Q: Which surface of the target does this antibody Fv cover?

A: It covers a mostly helical face of the TIR domain of human single Ig IL-1-related receptor, where leucines lie among charged side chains and histidines, along with a neighbouring loop. All structures and binding outcomes here are computed, not measured.

Q: The target sequence is: KLYDAYVSYSDCPEDRKFVNFILKPQLERRRGYKLFLDDRDLLPRAEPSADLLVNLSRCRRLIVVLSDAFLSRAWCSHSFREGLCRLLELTRRPIFITFEGQRRDPAHPALRLLRQHRHLVTLLLWRPGSVTPSSDFWKEVQLAL

The starting Fv is: VH: QVQLQESGPGLVKPSETLSLTCTVSGFSISDEFLHWVRQAPGKGLEWLGVIADEDLGSYNTPFTSRLTISVDTSKNQFSLKLSSVTAADTAVYYCARSIDFAFDHWGQGTLVTVSS VL: EIVLTQSPDFQSVTPKEKVTITCRASQSVINYLHWYQQKPDQSPKLLIKHASTLVSGIPSRFSGSGSGTDFTLTINSLEAEDAATYYCQQTIQAPRTFGQGTKLEIK

Predicted complex (target, then binder):
């Protein structure tokens, strides 16, 4: 495997800042992981491109930055469900990062689906205090990787 | 040892619902990807759908309105229901497991005939 | 939907000869292409996964090659027990589809 994690995130400014200025530095520089970053193809999806499948196959794990912005662009009930089923065949225990304080719809169907299948996925919660490198969030990410 | 076994009625009347069960041993259905595939007499293989867990699956497009695949984890079984059948649904029905997308274990198959 | 076209549809072959079966995909499947053997009145049996990986327990006379759209199953020295119908299958996207099959018979 060429990379420790594939990171799927939306191209909205806040998600790009989180990935590039928080997640990537903490995982790559402080902890030595190698990340593949992708803000073009939002996972899960029913019909991943051939290039996506090749790049995902080179990664040990998958991280999805599951912000409200991500959900507003990525959620389609059929595509998300079918895509999740397919994603579980491609990777073991996909990691979904969710965000405290951003959630406008805590009952969003995607979140319900993921919680229903908590035995197959890893759900991590980002809190304001998680920015601190010693916080439990980073221990949980490392255990999932 | 991994085993899959299909069961259900061999004869179904047109317009009724075809119902089959696959009983699995040697692994837990909650841990694996399970498929239904059928083969009309003298014809090739047709993928019907996959299920990974309750409410988590995908169906072949022509069947999305007629097909339901469900799991019963307590019995280590998963099932197929195909509504509004016609003679075109006459086939041998197989259940199968996949690992890394390849279907590594198949049941023996069960013939279902749709006839008046 | 990805169509897989096998060639030939049928082949009558002499034991110990080399047999080549091809599978062509209507669009790239990378290496998400698998080969199955099906004898009369039996379920399919996985031979080759991901284009070229021989499944444990399958005789080494079977091999697979190719990537993208063009794939080949080879039986290097045919045995009488290899008379069967062979199917390729793509799993890169739904619906998962199979080729139409290639029937091998022994002369």
């Amino acid at each position: 495997k060429l990379y420790d994690a594939y990171v799927s995130y939306s191209d909205c400014p806040e998600d790009r800042k989180f990935v590039n200025f928080i997640l990537k530095p903490q995982l790559e520089r402080r902890r030595g992981y190698k990340l593949f970053l992708d803000d073009r193809d939002l996972l899960p999806r029913a019909e991943p491109s051939a290039d996506l499948l090749v790049n995902l196959s080179r990664c040990r794990r998958l991280i999805v930055v599951l912000s409200d912005a991500f959900l507003s662009r990525a959620w389609c009930s059929h595509s998300f469900r079918e895509g999740l089923c397919r994603l579980l065949e491609l990777t073991r225990r996909p990691i979904f990062i969710t965000f405290e304080g951003q959630r406008r719809d805590p009952a969003h169907p995607a979140l319900r689906l993921l919680r229903q299948h908590r035995h197959l996925v890893t759900l991590l919660l980002w809190r304001p205090g998680s920015v601190t490198p010693s916080s439990d969030f980073w221990k949980e990410v490392q255990l999932a990787l | 040892q991994v085993q899959l076994q299909e069961s259900g009625p061999g004869l179904v009347k047109p317009s009724e619902t075809l119902s089959l069960t696959c009983t699995v041993s040697g692994f837990s259905i909650s841990d694996e990807f399970l498929h239904w595939v059928r083969q009309a007499p003298g014809k090739g293989l047709e993928w019907l759908g996959v299920i990974a867990d309750e409410d988590l699956g995908s169906y072949n497009t022509p069947f999305t309105s007629r097909l339901t695949i469900s799991v019963d984890t307590s019995k280590n079984q998963f099932s197929l229901k195909l509504s509004s059948v016609t003679a075109a649904d006459t086939a041998v029905y197989y259940c199968a497991r996949s690992i890394d997308f390849a279907f590594d274990h198949w049941g023996q198959g069960t013939l279902v005939t749709v006839s008046s | 939907e990805i169509v897989l076209t096998q060639s030939p549809d049928f082949q009558s072959v002499t034991p110990k000869e080399k047999v080549t079966i091809t599978c062509r995909a209507s669009q790239s499947v990378i290496n998400y292409l698998h080969w199955y053997q099906q004898k009369p009145d039996q379920s399919p049996k996985l031979l080759i996964k991901h284009a070229s990986t021989l499944v444990s327990g399958i005789p080494s006379r079977f091999s697979g090659s190719g990537s993208g759209t063009d794939f080949t199953l080879t039986i290097n020295s045919l045995e009488a027990e290899d008379a069967a119908t062979y199917y390729c299958q793509q799993t890169i996207q739904a619906p998962r589809t199979f080729g139409q099959g290639t029937k091998l018979e022994i002369k």

How do we tell the residues apart?

A: Binder residues carry HC for the heavy chain or LC for the light chain, and unprefixed residues belong to the target. Numbering is sequential along each chain, not by an antibody scheme. Each trial is compared with the current lead, initially the starting Fv.

Q: What does LC Ile92Val + LC Gln93Leu do in CDR-L3?

A: Predicted binding is about the same, so the starting Fv stays. LC Ile92 rests against Leu53 and makes a backbone hydrogen bond to Arg86, but the variant cannot be placed reliably enough to compare contacts.

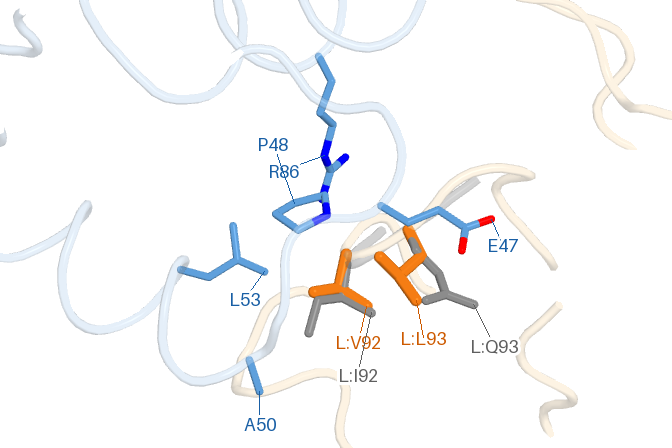
LC Ile92Val + LC Gln93Leu near Glu47, Leu53 and Arg86, with old side chains gray, new ones orange and target residues blue. The close-ups each come from a single predicted structure, whose polar contacts are dashed; only those that persist from model to model count as bonds in the text.

Q: And LC Ala94Thr, in the same loop?

A: The modelled interface improves, and this becomes the current lead. Alanine has no steady contact, whereas threonine grazes Glu47, and LC Ile30 gains packing against Leu53. So light a touch suggests an indirect benefit, perhaps in how the light chain sits.

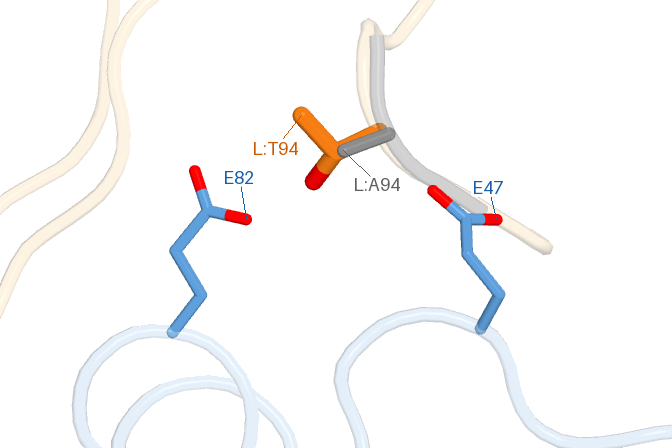
LC Ala94Thr with target Glu47 and Glu82.

Q: What about HC Phe33Pro + HC Asp55Gly + LC Thr94Ala?

A: This variant is predicted to bind far more weakly. It has no trustworthy pose, so the cause is uncertain. It removes the CDR-H1 ring that lies against Leu88 and Glu89 and undoes the previous mutation, while proline and glycine may also disturb the loops.

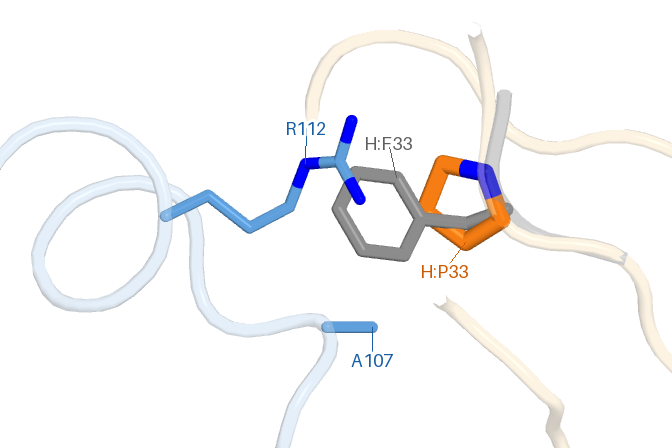
HC Phe33Pro near target Ala107 and Arg112, with the old binder laid onto the new pose.

Q: How does HC Phe33His + HC Ala52Phe + HC Asp53Leu fare?

A: The modelled interface deteriorates sharply, and the new contacts are unclear. In the current lead, HC Asp53 in CDR-H2 hydrogen-bonds to His117 and His119. A leucine side chain cannot do that, though either accompanying mutation could also contribute.

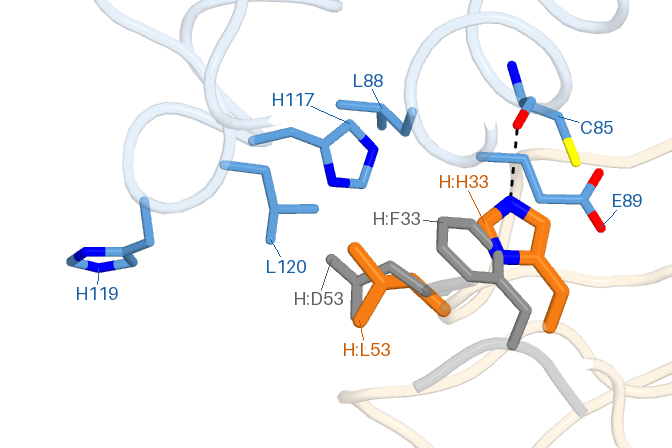
HC Phe33His + HC Asp53Leu with target Leu88, Glu89, His117 and His119.

Q: What comes of HC Asp53Tyr + HC Glu54Thr + LC Ile92Tyr?

A: Predicted binding is probably weaker. HC Tyr53 lies against Leu88 and Leu120, LC Tyr92 reaches Ala50, and HC Asp55 gains bonds to Arg81 and His117. However, HC positions 53 and 54 lose their hydrogen bonds to the histidines, which may outweigh those gains.

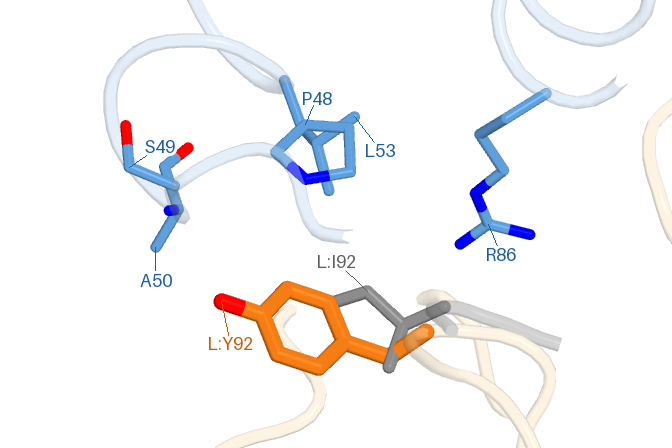
LC Ile92Tyr with target Ala50, Leu53 and Arg86.

Q: And HC Glu54Asp + LC Ser52Thr + LC Thr94Gln?

A: The modelled interface holds level. HC Asp54 keeps the backbone bond to His117, LC position 52 in CDR-L2 still has no steady contact, and LC Gln94 only brushes the target. LC Ile30 leaves Leu53 without evident cost.

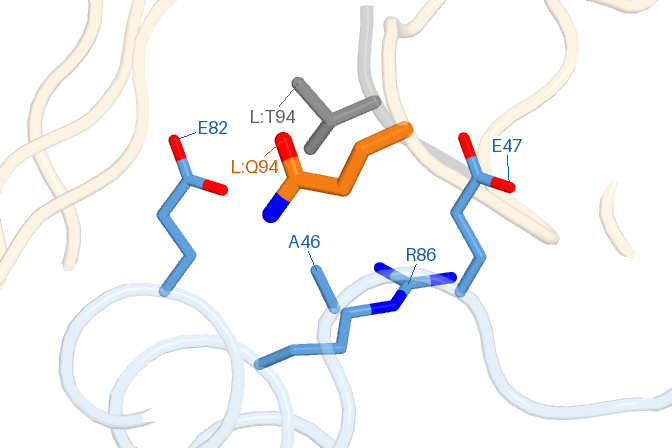
LC Thr94Gln with target Ala46, Glu47, Glu82 and Arg86.

Q: What does LC Thr91Val do alone?

A: The modelled interface probably deteriorates. Swapping this CDR-L3 hydroxyl for a methyl preserves the backbone bond to Arg86, while LC Ile92 gains Ala50 and LC Ile30 loses Leu53. The previous trial tolerates that same loss, so the contacts offer no clear explanation.

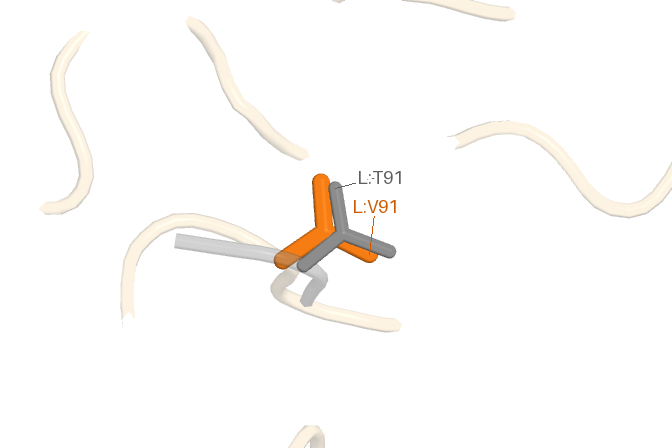
LC Thr91Val, with no target residue close enough to draw.

Q: And LC Ile92Ala?

A: Predicted binding is essentially unchanged. Alanine gives up the packing against Leu53 but keeps the backbone bond to Arg86, suggesting that a large side chain is dispensable here.

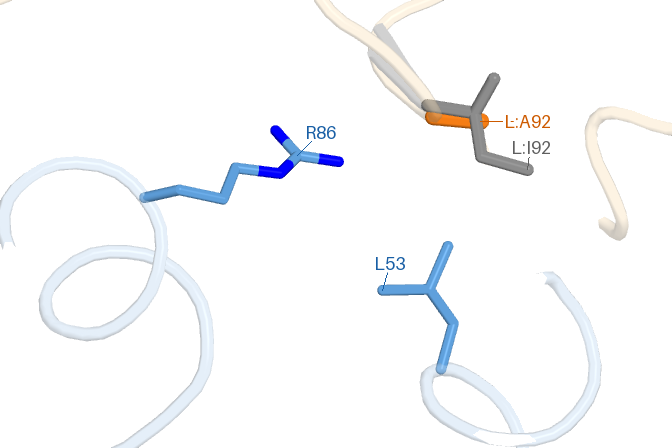
LC Ile92Ala with target Leu53 and Arg86.

Q: What happens with HC Phe101Leu + LC Tyr32Phe + LC Ile92Val?

A: It is predicted to bind more tightly, and all three mutations carry forward. In CDR-L1, LC Phe32 settles against Leu53, which tyrosine only skims. In CDR-H3, HC Leu101 keeps the contacts with Glu89 and Leu90, while LC Val92 leaves Leu53 but still bonds to Arg86. Shedding a hydroxyl beside leucines may help, though this trial does not isolate it.

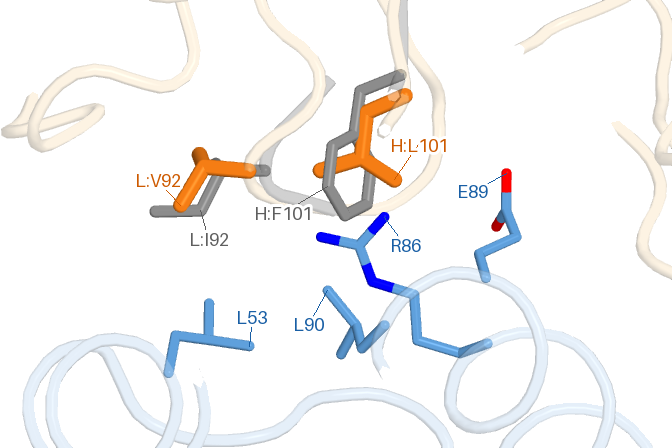
HC Phe101Leu + LC Ile92Val with target Leu53, Arg86, Glu89 and Leu90.

Q: How about HC Phe33Glu + HC Ser58Ala + LC Thr94Gln?

A: The prediction hardly moves. HC Glu33 lies against Leu88 and Glu89 as the ring does, HC Ala58 meets Glu82, and LC Gln94 stays peripheral. A new hydrogen bond from HC His35 to Glu89 may offset the cost of bringing two acids together.

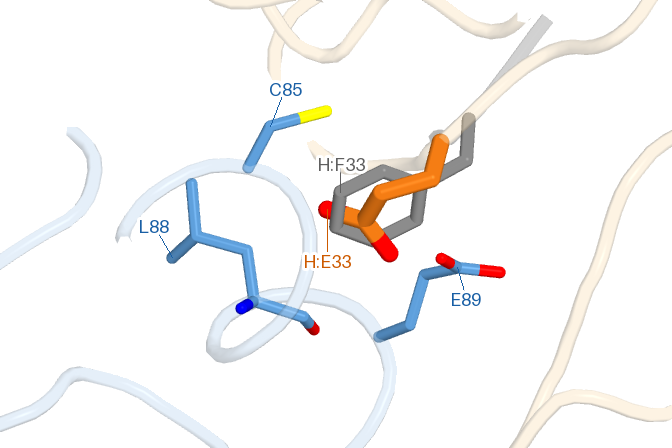
HC Phe33Glu with target Cys85, Leu88 and Glu89.

Q: And HC Asp55Trp + LC Val92Tyr?

A: Much weaker binding is predicted. The original residues make backbone bonds to Arg81 and Arg86 respectively, and the variant's placement is too uncertain to read. The two bulky rings may crowd the interface.

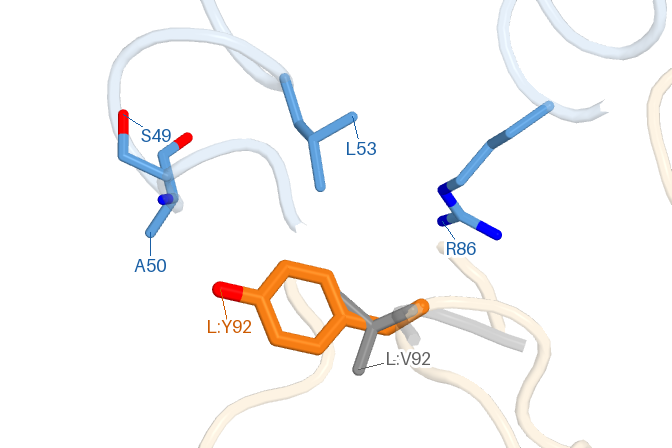
LC Val92Tyr with target Ala50, Leu53 and Arg86.

Q: What follows from LC Phe32Tyr + LC Gln93Leu + LC Thr94Ala?

A: The modelled interface deteriorates. LC Tyr32 meets Leu90 instead of Leu53, LC Leu93 makes only glancing contacts, and LC Ala94 loses touch with Glu47. Packing against Ala50 and Leu120 is also lost elsewhere. Two of these mutations reverse changes from improved variants, which plausibly explains the decline.

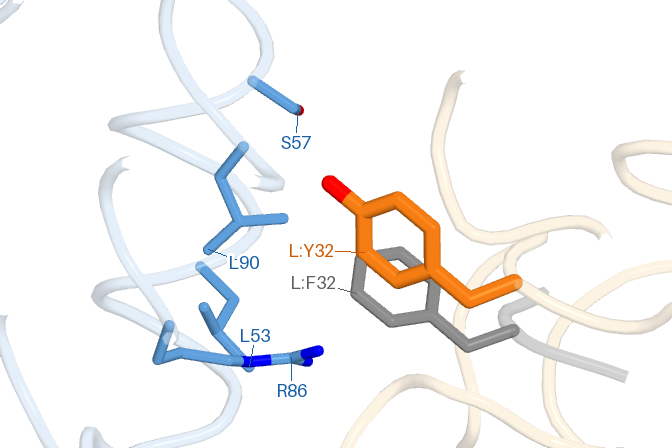
LC Phe32Tyr with target Leu53 and Leu90.

Q: What about HC Gly57Ser + LC Val92Ala + LC Gln93Ser?

A: It is predicted to bind about as well as the current lead, which stays. LC Ser93 and the backbone of LC Thr94 gain hydrogen bonds to Glu47, LC Ala92 still holds Arg86, and HC Ser57 just brushes Cys85. Lost packing against Ala50, Cys85 and Leu90 may cancel the gains.

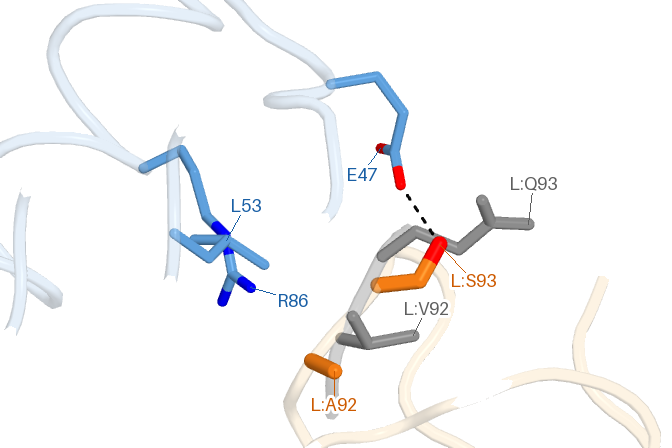
LC Val92Ala + LC Gln93Ser with target Glu47, Leu53 and Arg86.

Q: And HC Asp55Glu + HC Leu101Gln + LC Phe32Trp?

A: The modelled interface is comparable. HC Glu55 forms a salt bridge with Arg81 in place of a backbone bond, HC Gln101 trades its packing for a hydrogen bond to the Glu89 backbone, and LC Trp32 spans Leu53 and Leu90. The exchanges appear to balance.

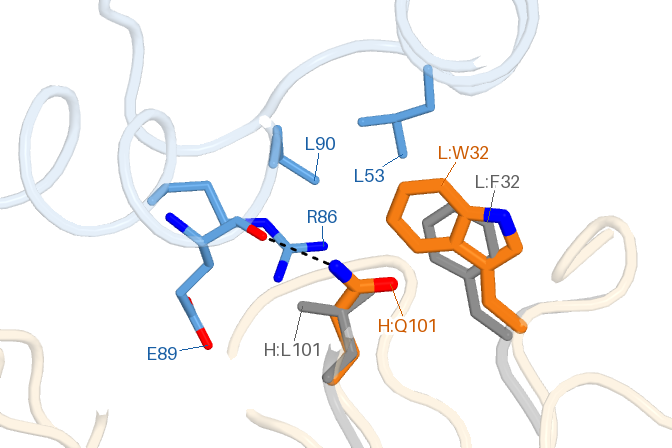
HC Leu101Gln + LC Phe32Trp with target Leu53, Glu89 and Leu90.

Q: What does LC Phe32Trp do by itself?

A: Predicted binding stays level. The larger ring adds Leu90 to its Leu53 contact, while LC Ile30 loses Ala50. Tryptophan seems to fit here without offering an advantage.

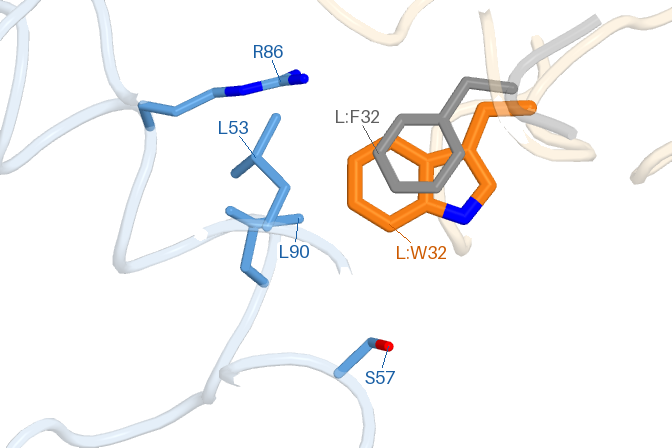
LC Phe32Trp with target Leu53, Ser57, Arg86 and Leu90.

Q: How does HC Ala52Lys + HC Leu56Ile + LC Val92Ala turn out?

A: The modelled interface improves, making this the current lead. HC Lys52 lies against Leu120, which alanine scarcely reaches. HC Ile56 exchanges Arg81 for Leu88 while keeping Leu84, Cys85 and His117, and LC Ala92 retains its backbone bond. CDR-H2 may now fit the nonpolar patch better, helped by lysine's long hydrocarbon stem, but no single mutation can be credited.

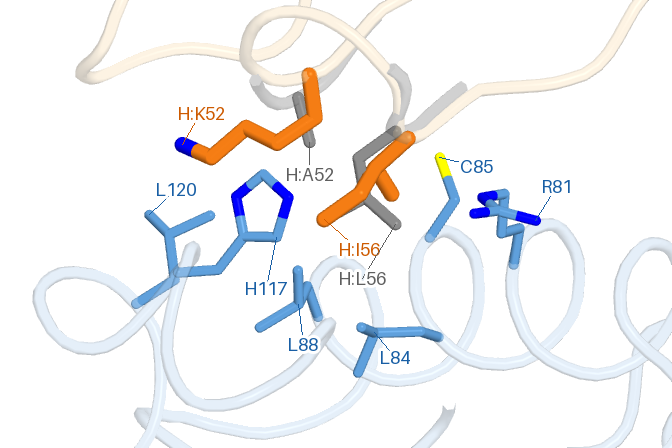
HC Ala52Lys + HC Leu56Ile with target Leu84, Cys85, Leu88, His117 and Leu120.

Q: And HC Ser30Met + HC Asp53Arg + LC Thr94Arg?

A: This combination is predicted to bind far more weakly. HC Arg53 still bonds to His119 but loses His117, HC Met30 finds no steady partner, and packing against Leu84 and Cys85 thins. LC Arg94 gains a salt bridge with Glu89, apparently too little to compensate.

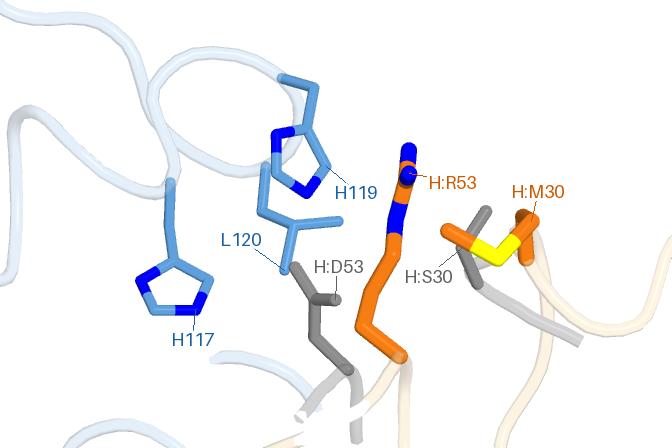
HC Ser30Met + HC Asp53Arg with target His117, His119 and Leu120.

Q: What about LC Gln93Ser + LC Pro95Arg?

A: Tighter binding is predicted, and both mutations are kept. LC Ser93 hydrogen-bonds to Glu47, which glutamine only grazes, while LC Thr94 gains a bond to the Ala46 backbone and HC Ser58 one to Glu82. LC Arg95 merely brushes Glu47. The same serine appears in an earlier neutral trial, so replacing proline may also matter, perhaps by letting the loop adjust or adding positive charge near an acid.

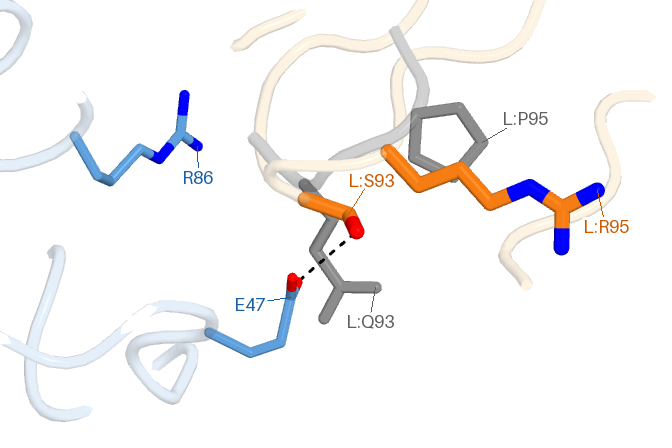
LC Gln93Ser + LC Pro95Arg with target Glu47 and Arg86.

Q: And HC Ile56Phe + HC Tyr59Lys + LC Thr94Gln?

A: The modelled interface deteriorates. HC Phe56 extends to Leu113 and Leu120, but HC Asp53 loses His117, possibly displaced by the ring. LC Gln94 meets Arg86 but lacks the bond to Ala46, and HC Lys59 has no steady contact, so the cause may be shared.

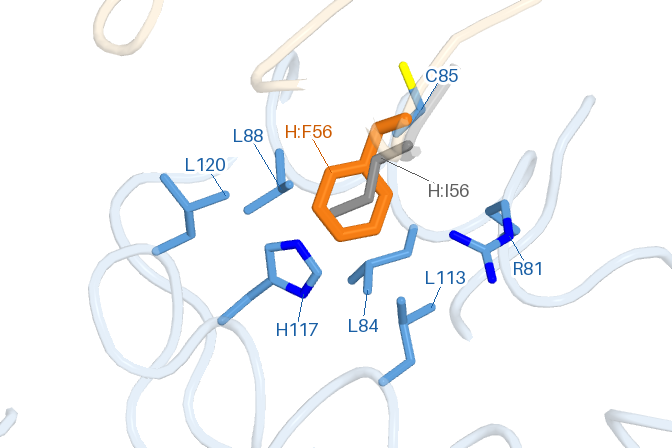
HC Ile56Phe with target Leu84, Leu88, Leu113, His117 and Leu120.

Q: Which variant ranks highest overall?

A: The one carrying HC Ala52Lys + HC Leu56Ile + HC Phe101Leu + LC Tyr32Phe + LC Ile92Ala + LC Gln93Ser + LC Ala94Thr + LC Pro95Arg. Its interface is confidently modelled, and it is predicted to bind far more tightly than the start.

Its sequence is: VH: QVQLQESGPGLVKPSETLSLTCTVSGFSISDEFLHWVRQAPGKGLEWLGVIKDEDIGSYNTPFTSRLTISVDTSKNQFSLKLSSVTAADTAVYYCARSIDLAFDHWGQGTLVTVSS VL: EIVLTQSPDFQSVTPKEKVTITCRASQSVINFLHWYQQKPDQSPKLLIKHASTLVSGIPSRFSGSGSGTDFTLTINSLEAEDAATYYCQQTASTRRTFGQGTKLEIK

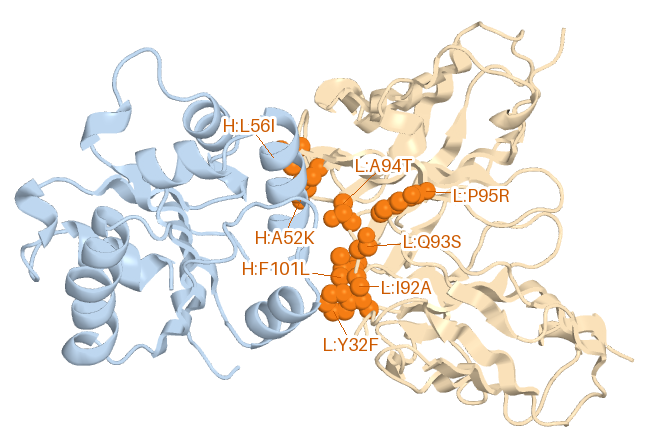
The final complex, with the target pale blue, the binder pale orange and side chains that differ from the start as orange spheres.

Q: What does this target want from a binder?

A: On the heavy chain, the predictions favor HC Asp53 bonded to His117 and His119, with HC Asp55 paired with Arg81. Beside them, HC Phe33 and HC Ile56 provide nonpolar cover around Cys85 and Leu88, and the long HC Lys52 reaches Leu120.

On the light chain, they favor nonpolar LC Ile30 and LC Phe32 near Leu53 and Leu90, and small hydroxyl residues at LC 93 and 94 facing Ala46 and Glu47. LC Arg96 pairs with Glu89. LC 91 and 92 hold Arg86 through their backbones, with threonine probably preferred at the former and alanine sufficient at the latter.

The predictions disfavor variants that replace HC Asp53, return LC 94 to alanine, put proline at HC 33 or add bulky rings to CDR-H2. Each of those changes comes with other mutations, so they are cautions rather than isolated effects.